Client: My target is a phosphopantetheine-containing protein from Saccharomonospora viridis, possibly just one domain: MKSVTVEQIQSIITTKLEQLLMVDPGYIDLDTPVSVYGADSLMRAALVDEVESQLGLAVPASEFHDNPTVRDIAQHLHEAITGN

The starting antibody Fv is: VH: DVQLQESGPSLVKPSQTLSLTCSVTGDSISNGMWSWIRKFPGNRLEYMGYVVPIGRTFYNPSLKSRISITRDTSKNQYYLDLNSVTTEDTATYYCANLLLDYWGQGTLVTVSA VL: DIVLTQSPATLSVTPGNSVSLSCRASQSISKHLHWYQQKSHESPRLLIKFASTLESGIPSRFSGSGSGTDFTLSINSVETEDFGMYFCQQGYQLPFTFGGGTKLEIK

A model of the two together, with the target as the first chain:
Amino acid sequence: MKSVTVEQIQSIITTKLEQLLMVDPGYIDLDTPVSVYGADSLMRAALVDEVESQLGLAVPASEFHDNPTVRDIAQHLHEAITGN
Amino acid sequence: DVQLQESGPSLVKPSQTLSLTCSVTGDSISNGMWSWIRKFPGNRLEYMGYVVPIGRTFYNPSLKSRISITRDTSKNQYYLDLNSVTTEDTATYYCANLLLDYWGQGTLVTVSA
Amino acid sequence: DIVLTQSPATLSVTPGNSVSLSCRASQSISKHLHWYQQKSHESPRLLIKFASTLESGIPSRFSGSGSGTDFTLSINSVETEDFGMYFCQQGYQLPFTFGGGTKLEIK
């Protein structure tokens, strides 16, 4: 079983967001709140679902405080996956 | 590398529609996110809104339903339409990318009878 | 909307001296505060992103600090090319908003 990294989760989220917004790689900034790109709660759920699907994990839905970035979401999911 | 240039009329009469074009060179607009900003006399800046490649927009609520931002990928251009202008819409108008790293040169639009 | 209050409105400085410009947000915006310079007849130029990250091509005499609601732009040893308007901008939530600006002028 290969270990999951925050960077791997960031890449999954970024790629999915690029697909949903139809933008080329490089347009999504990891440190900008996803809501700035127009990501509503349904789109954020789709990002989490993509991470779970690619990694084969079930992570309970959780609420983020204060406009999460891609980096925030990735860190949160990584902590959930690694049991901290 | 990426350059943005605003074009359009410099004088618009009250109640008319202000229409501006942003021409983009050095990159394709089909895969980017593009904004309009304006600067009023007295140095107040206002973010007006953006358009993304699939046509989804965000508009500043301060502009209500007066604003429309559209794009034409075949011309590598995007557009601002601001309806029912008044003298309070006199400003320098800028195009820029979503996160405001790249700005055009700006074009002054005066609204006067 | 998030209101950004810049102070002072005008700052007079002799070239070679150092200055600090203040930007205060009406609510926490974490580190999502960006600084721009605008000289006469030019478009705004990004100086500092995310409160403290220097944009490529910007001289190292510019620096930024702060988080939450209180932010500072510092210019160490002001040069004659630095005179002009400085704006802060929050990228935390839409609509993006700007401060009212600080004019940096020769003393």

Where does it sit?

Consultant: On the target's helical residues L21, S35, V36 and Y37 and neighboring loops, including M22 to D24, Y27, D29 to P33, D66 and N67. Every structure and outcome here is a computed prediction, not a measurement. Numbering is sequential along each chain, and antibody residues are marked heavy or light.

Client: What does light G91L do? That CDR-L3 glycine just grazes target P33 and V36.

Consultant: Predicted affinity is lower, and the complex cannot be placed reliably. There is probably too little room for leucine.

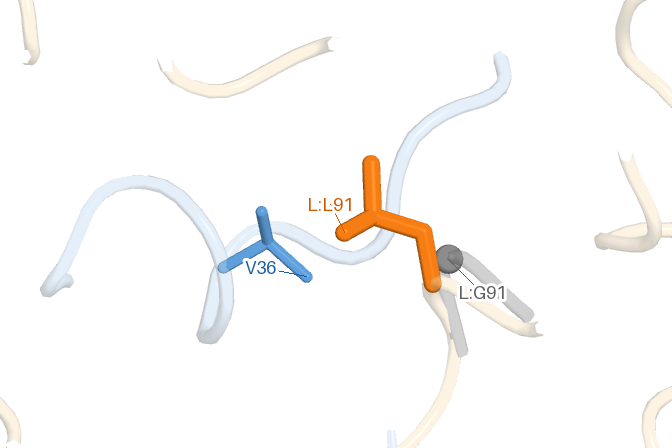
Light G91L beside target V36, with the old side chain gray, the new one orange and target residues blue. In every panel, a dashed line is a polar contact in that particular model; only those that persist from model to model count as bonds in the text.

Client: What about heavy N31L with light T53K? Heavy N31, in CDR-H1, lies against target D24, hydrogen-bonding through both backbone and side chain. Light T53, in CDR-L2, has no stable contact.

Consultant: The pair is predicted to impair binding, and the pose becomes uncertain. Leucine cannot offer aspartate a side-chain hydrogen bond, which may matter, but the two changes are not separated.

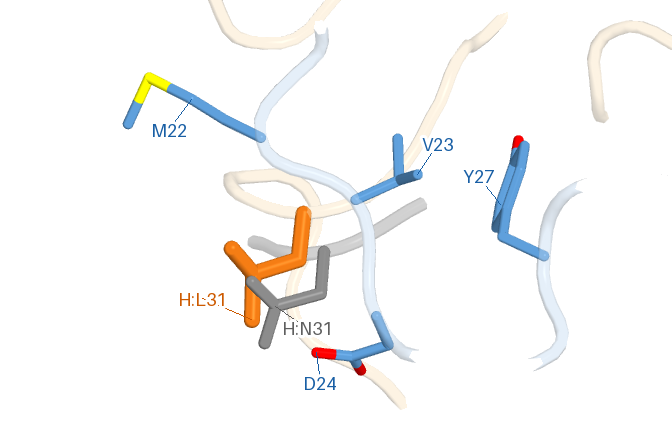
Heavy N31L near target M22, V23, D24 and Y27.

Client: Suppose light G91A comes with light L94F, replacing a CDR-L3 leucine that rests on target V36?

Consultant: Predicted affinity is about the same, so the starting design stays. Alanine grazes the same residues as glycine, while phenylalanine loses hold of V36. Heavy-chain contacts shift, with gains at target L21 and G38 perhaps offsetting losses at V23 and Y37.

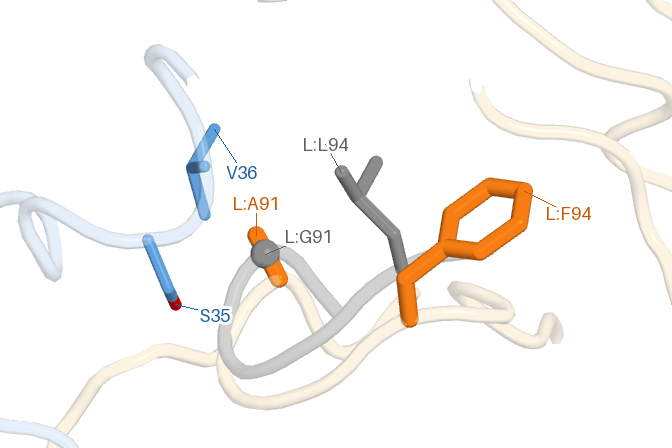
Light G91A and L94F with target S35 and V36.

Client: And light Y92W? The tyrosine hydrogen-bonds to the backbone of target D66, leans on N67 and bonds to it through its own backbone.

Consultant: The variant is level by the score and is not kept. Tryptophan retains both N67 interactions and trades the D66 bond for packing against target P33, apparently an even exchange.

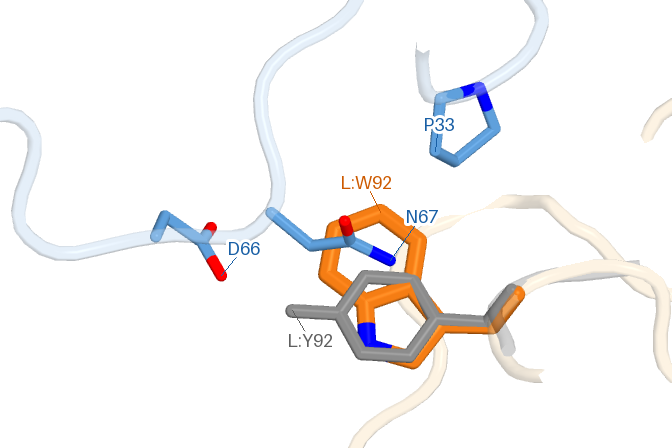
Light Y92W with target P33, D66 and N67.

Client: How does heavy S28I fare with light G91V? The CDR-H1 serine has no lasting target contact, and the glycine only brushes the surface.

Consultant: This variant is predicted to bind far worse, with no dependable pose. Branched valine may crowd light position 91 as leucine seems to, though the isoleucine could contribute.

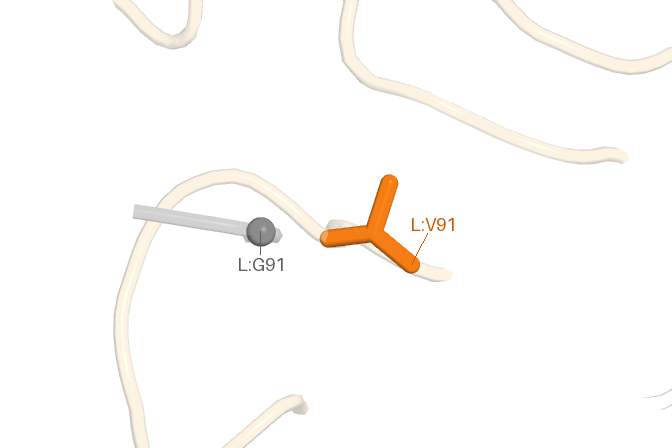
Light G91V, with no target residue close enough to draw.

Client: What happens with heavy P53N, where the CDR-H2 proline sits against target V23?

Consultant: It is predicted to improve binding and becomes the best design so far. The asparagine only skims target M22, but heavy I54 now reaches target L21. Heavy M33 leaves target V23 for Y27, adding a backbone hydrogen bond, while heavy D27 loses its bond to that tyrosine. Removing the rigid proline may let the loops settle differently.

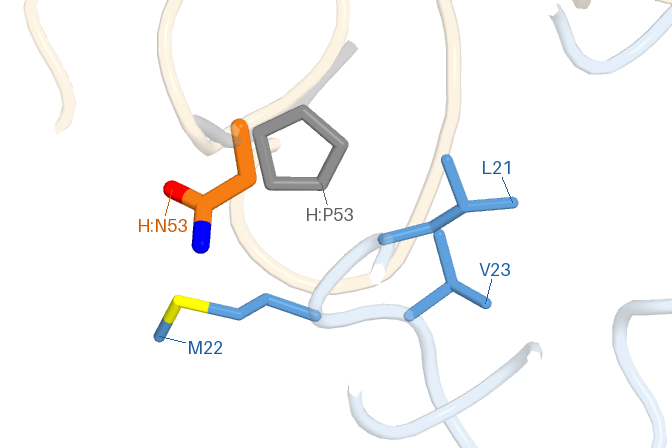
Heavy P53N near target L21, M22 and V23.

Client: On that background, what about heavy L98A with light Y92R? The CDR-H3 leucine presses against target Y37, and the tyrosine holds target N67.

Consultant: Predicted affinity is much lower, and no trustworthy pose emerges. Alanine removes most of a hydrophobic side chain and arginine replaces a ring with a flexible charge, so either or both could be responsible.

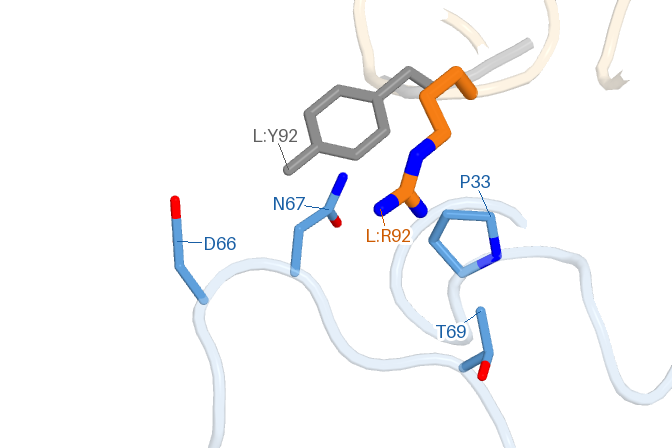
Light Y92R near target P33, D66, N67 and T69.

Client: And heavy L98W alone, at that same contact with target Y37?

Consultant: It is computed to be strongly unfavorable, leaving the binding geometry unresolved. Tryptophan is probably too bulky here. With the alanine variant, this suggests a space that suits leucine's size.

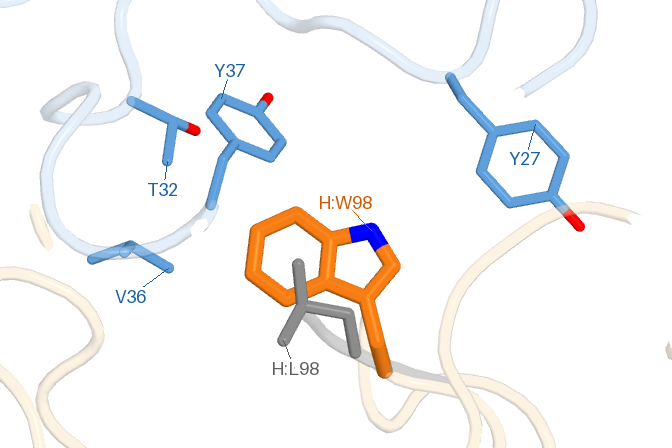
Heavy L98W among target Y27, T32, V36 and Y37.

Client: What of light G91N with light L94G? The glycine skims target P33 and V36, and the leucine covers V36.

Consultant: The variant is inferior by the score. Asparagine only grazes V36, and the new glycine makes no stable contact. Heavy N31 loses its hydrogen bonds to target D24, although CDR-H2 gains contacts with target M22, V23 and Y37. Uncovering V36 and shifting away from D24 plausibly cost more than those gains repay.

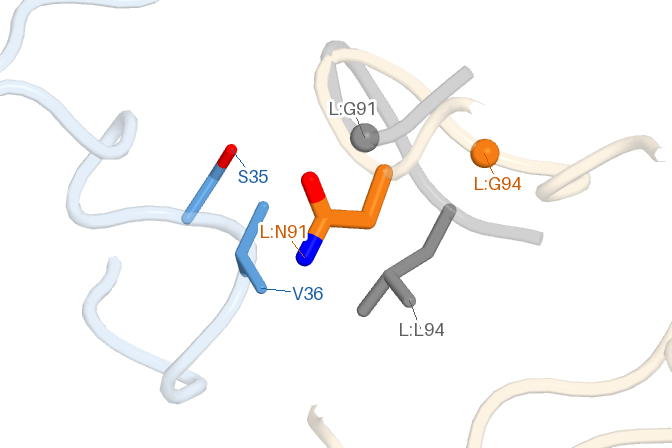
Light G91N and L94G with target S35 and V36.

Client: How about heavy N31Q, at the hydrogen bonds to target D24, with light F96L, whose CDR-L3 ring meets target V36?

Consultant: Predicted binding hardly moves, so neither is kept. Glutamine preserves the backbone bond and packing at D24 but not the side-chain bond, which therefore looks dispensable. Leucine scarcely reaches V36, and heavy Y50 loses its bond to that residue's backbone.

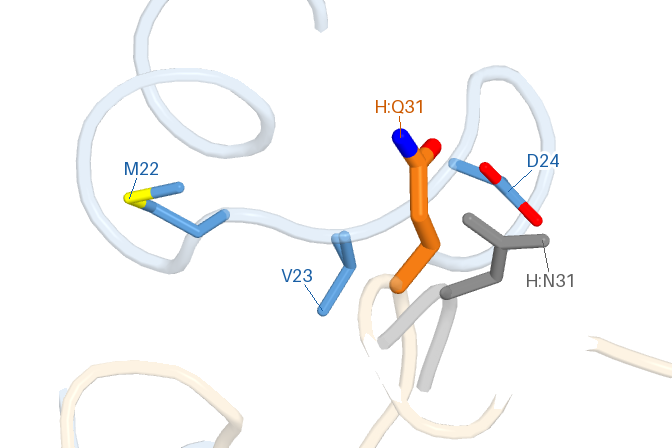
Heavy N31Q near target M22, V23 and D24.

Client: What if heavy I54S accompanies light G91L? The isoleucine lies against target L21 and M22, and the glycine lightly touches P33 and V36.

Consultant: The combination is predicted to impair binding severely, with no reliable pose. Light G91L is already unfavorable in the starting design, and a small polar serine probably adds to the cost by uncovering a hydrophobic patch.

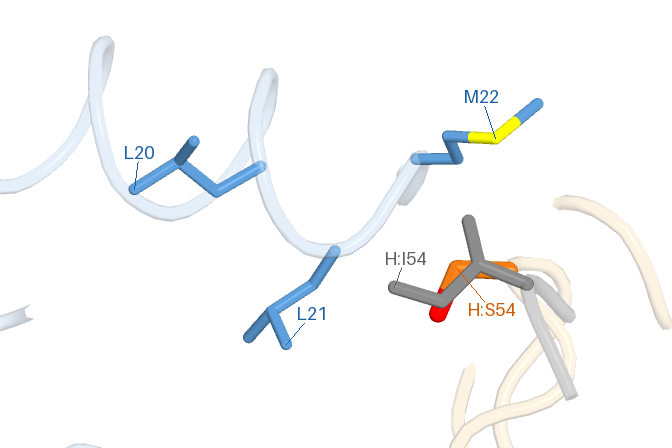
Heavy I54S near target L20, L21 and M22.

Client: And heavy M33F with light K31N? The methionine contacts target Y27 and Y37, with a backbone bond to Y27. The CDR-L1 lysine has no steady partner.

Consultant: Predicted affinity is higher, making this the best design so far. Phenylalanine nestles against target V23 and Y37, while the new asparagine has no stable contact. Heavy R56 gains a bond to the Y37 backbone. Heavy N31 gains contact with Y27 but loses its backbone bond to D24, and heavy I54 leaves L21. Heavy D27 also stops sitting near the like charge of target D24. The ring's fit is a plausible cause, though neither change appears alone.

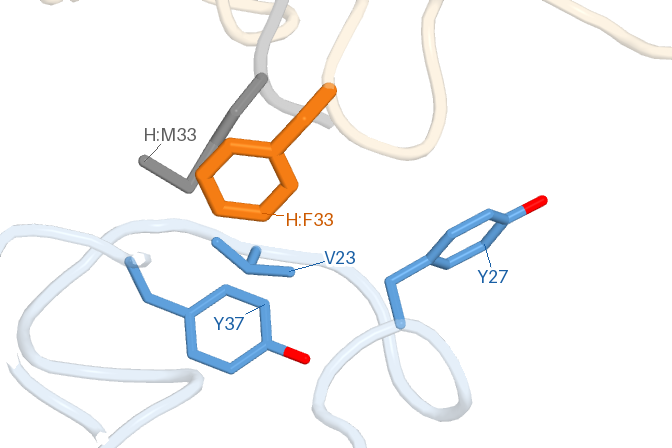
Heavy M33F with target V23, Y27 and Y37.

Client: Does heavy D101E matter? That CDR-H3 aspartate has no regular target contact.

Consultant: It is computed to be neutral and is not carried forward. Glutamate keeps the charge and likewise finds no partner on the target.

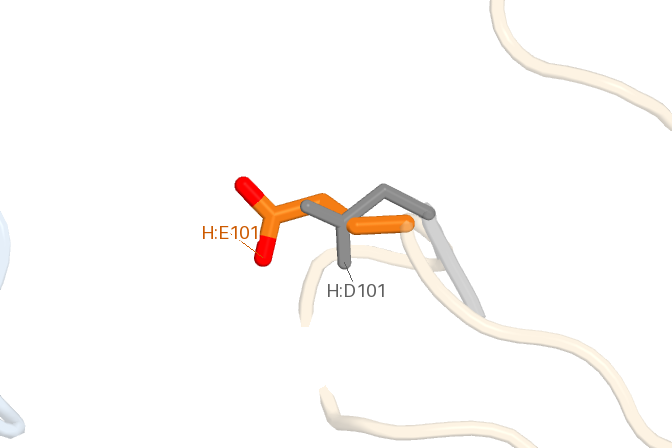
Heavy D101E, with no target residue near enough to show.

Client: What about light F50N with light T53K, both in CDR-L2? The phenylalanine rests on target D31, and the threonine has no stable contact.

Consultant: This variant is superior by the score and is now the best design so far. Asparagine only brushes D31 and lysine has no steady partner, but heavy L99 gains contact with target D29 and T32. A smaller polar residue and a positive charge may suit this acidic loop, though the credit cannot be divided. The result also points toward heavy N31L as the likelier problem in its earlier pairing with light T53K.

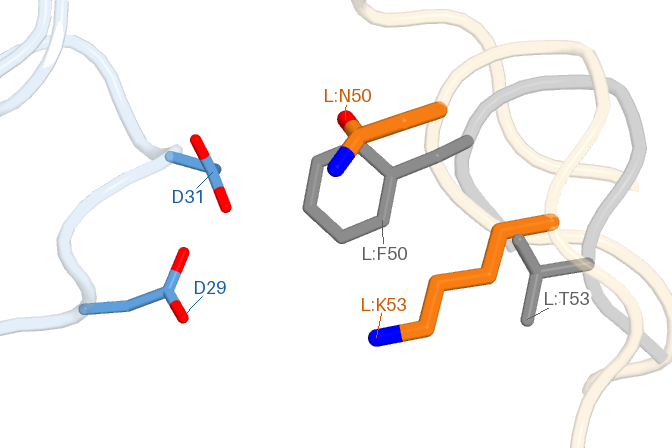
Light F50N and T53K near target D29 and D31.

Client: And heavy G32F with heavy Y50N? The CDR-H1 glycine grazes target Y27, and the CDR-H2 tyrosine hydrogen-bonds to the backbone of target V36.

Consultant: It is predicted to bind about as well, so the best design so far stands. The new ring meets target V23, Y27 and Y37, and heavy N31 gains bonds to D24 and Y27. However, the new asparagine loses V36, heavy R56 loses its bonds to target L21 and Y37, and heavy L99 leaves D29. Gains and losses seem to cancel.

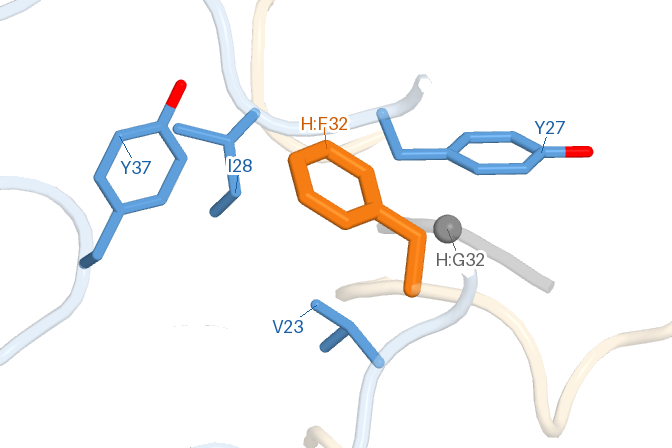
Heavy G32F with target V23, Y27, I28 and Y37.

Client: Which design is best overall?

Consultant: The one with heavy M33F and P53N and light K31N, F50N and T53K. It is predicted to bind far better than the start, with a confidently modelled interface: VH: DVQLQESGPSLVKPSQTLSLTCSVTGDSISNGFWSWIRKFPGNRLEYMGYVVNIGRTFYNPSLKSRISITRDTSKNQYYLDLNSVTTEDTATYYCANLLLDYWGQGTLVTVSA VL: DIVLTQSPATLSVTPGNSVSLSCRASQSISNHLHWYQQKSHESPRLLIKNASKLESGIPSRFSGSGSGTDFTLSINSVETEDFGMYFCQQGYQLPFTFGGGTKLEIK

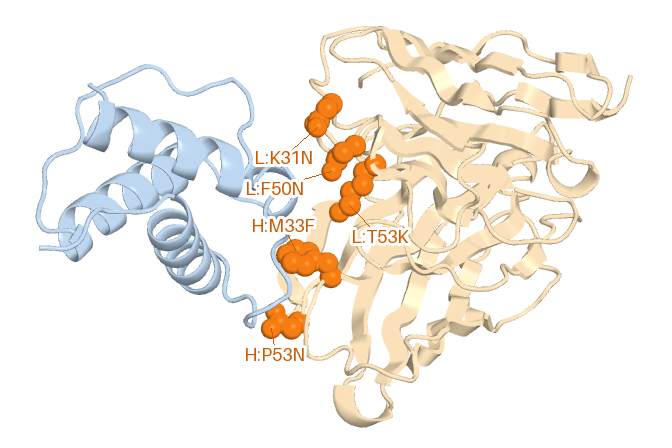
The final complex, with the target pale blue, the binder pale orange and side chains that differ from the start as orange spheres.

Client: So what does this target want from a binder?

Consultant: The predictions favor well-fitted hydrophobic side chains over its nonpolar center: heavy F33 on target V23 and Y37, heavy L98 on V36 and Y37, heavy I54 on M22, and light L94 and F96 on V36.

Around that center, they favor hydrogen bonds from heavy Y50 and R56 to the target backbone and from heavy D27 to target Y27, though individual bonds can be traded. They also favor asparagine over proline at heavy 53, a polar amide at heavy 31 beside target D24, and an aromatic at light 92 against target N67. Near the target's acidic D29 and D31, light N50 and K53 do well together, with heavy L99 covering D29 and T32.

They disfavor anything larger than alanine at light 91 and tryptophan at heavy 98. Shrinking heavy I54 or L98, or removing the side chain of light L94, also looks risky, although that evidence comes only from paired changes.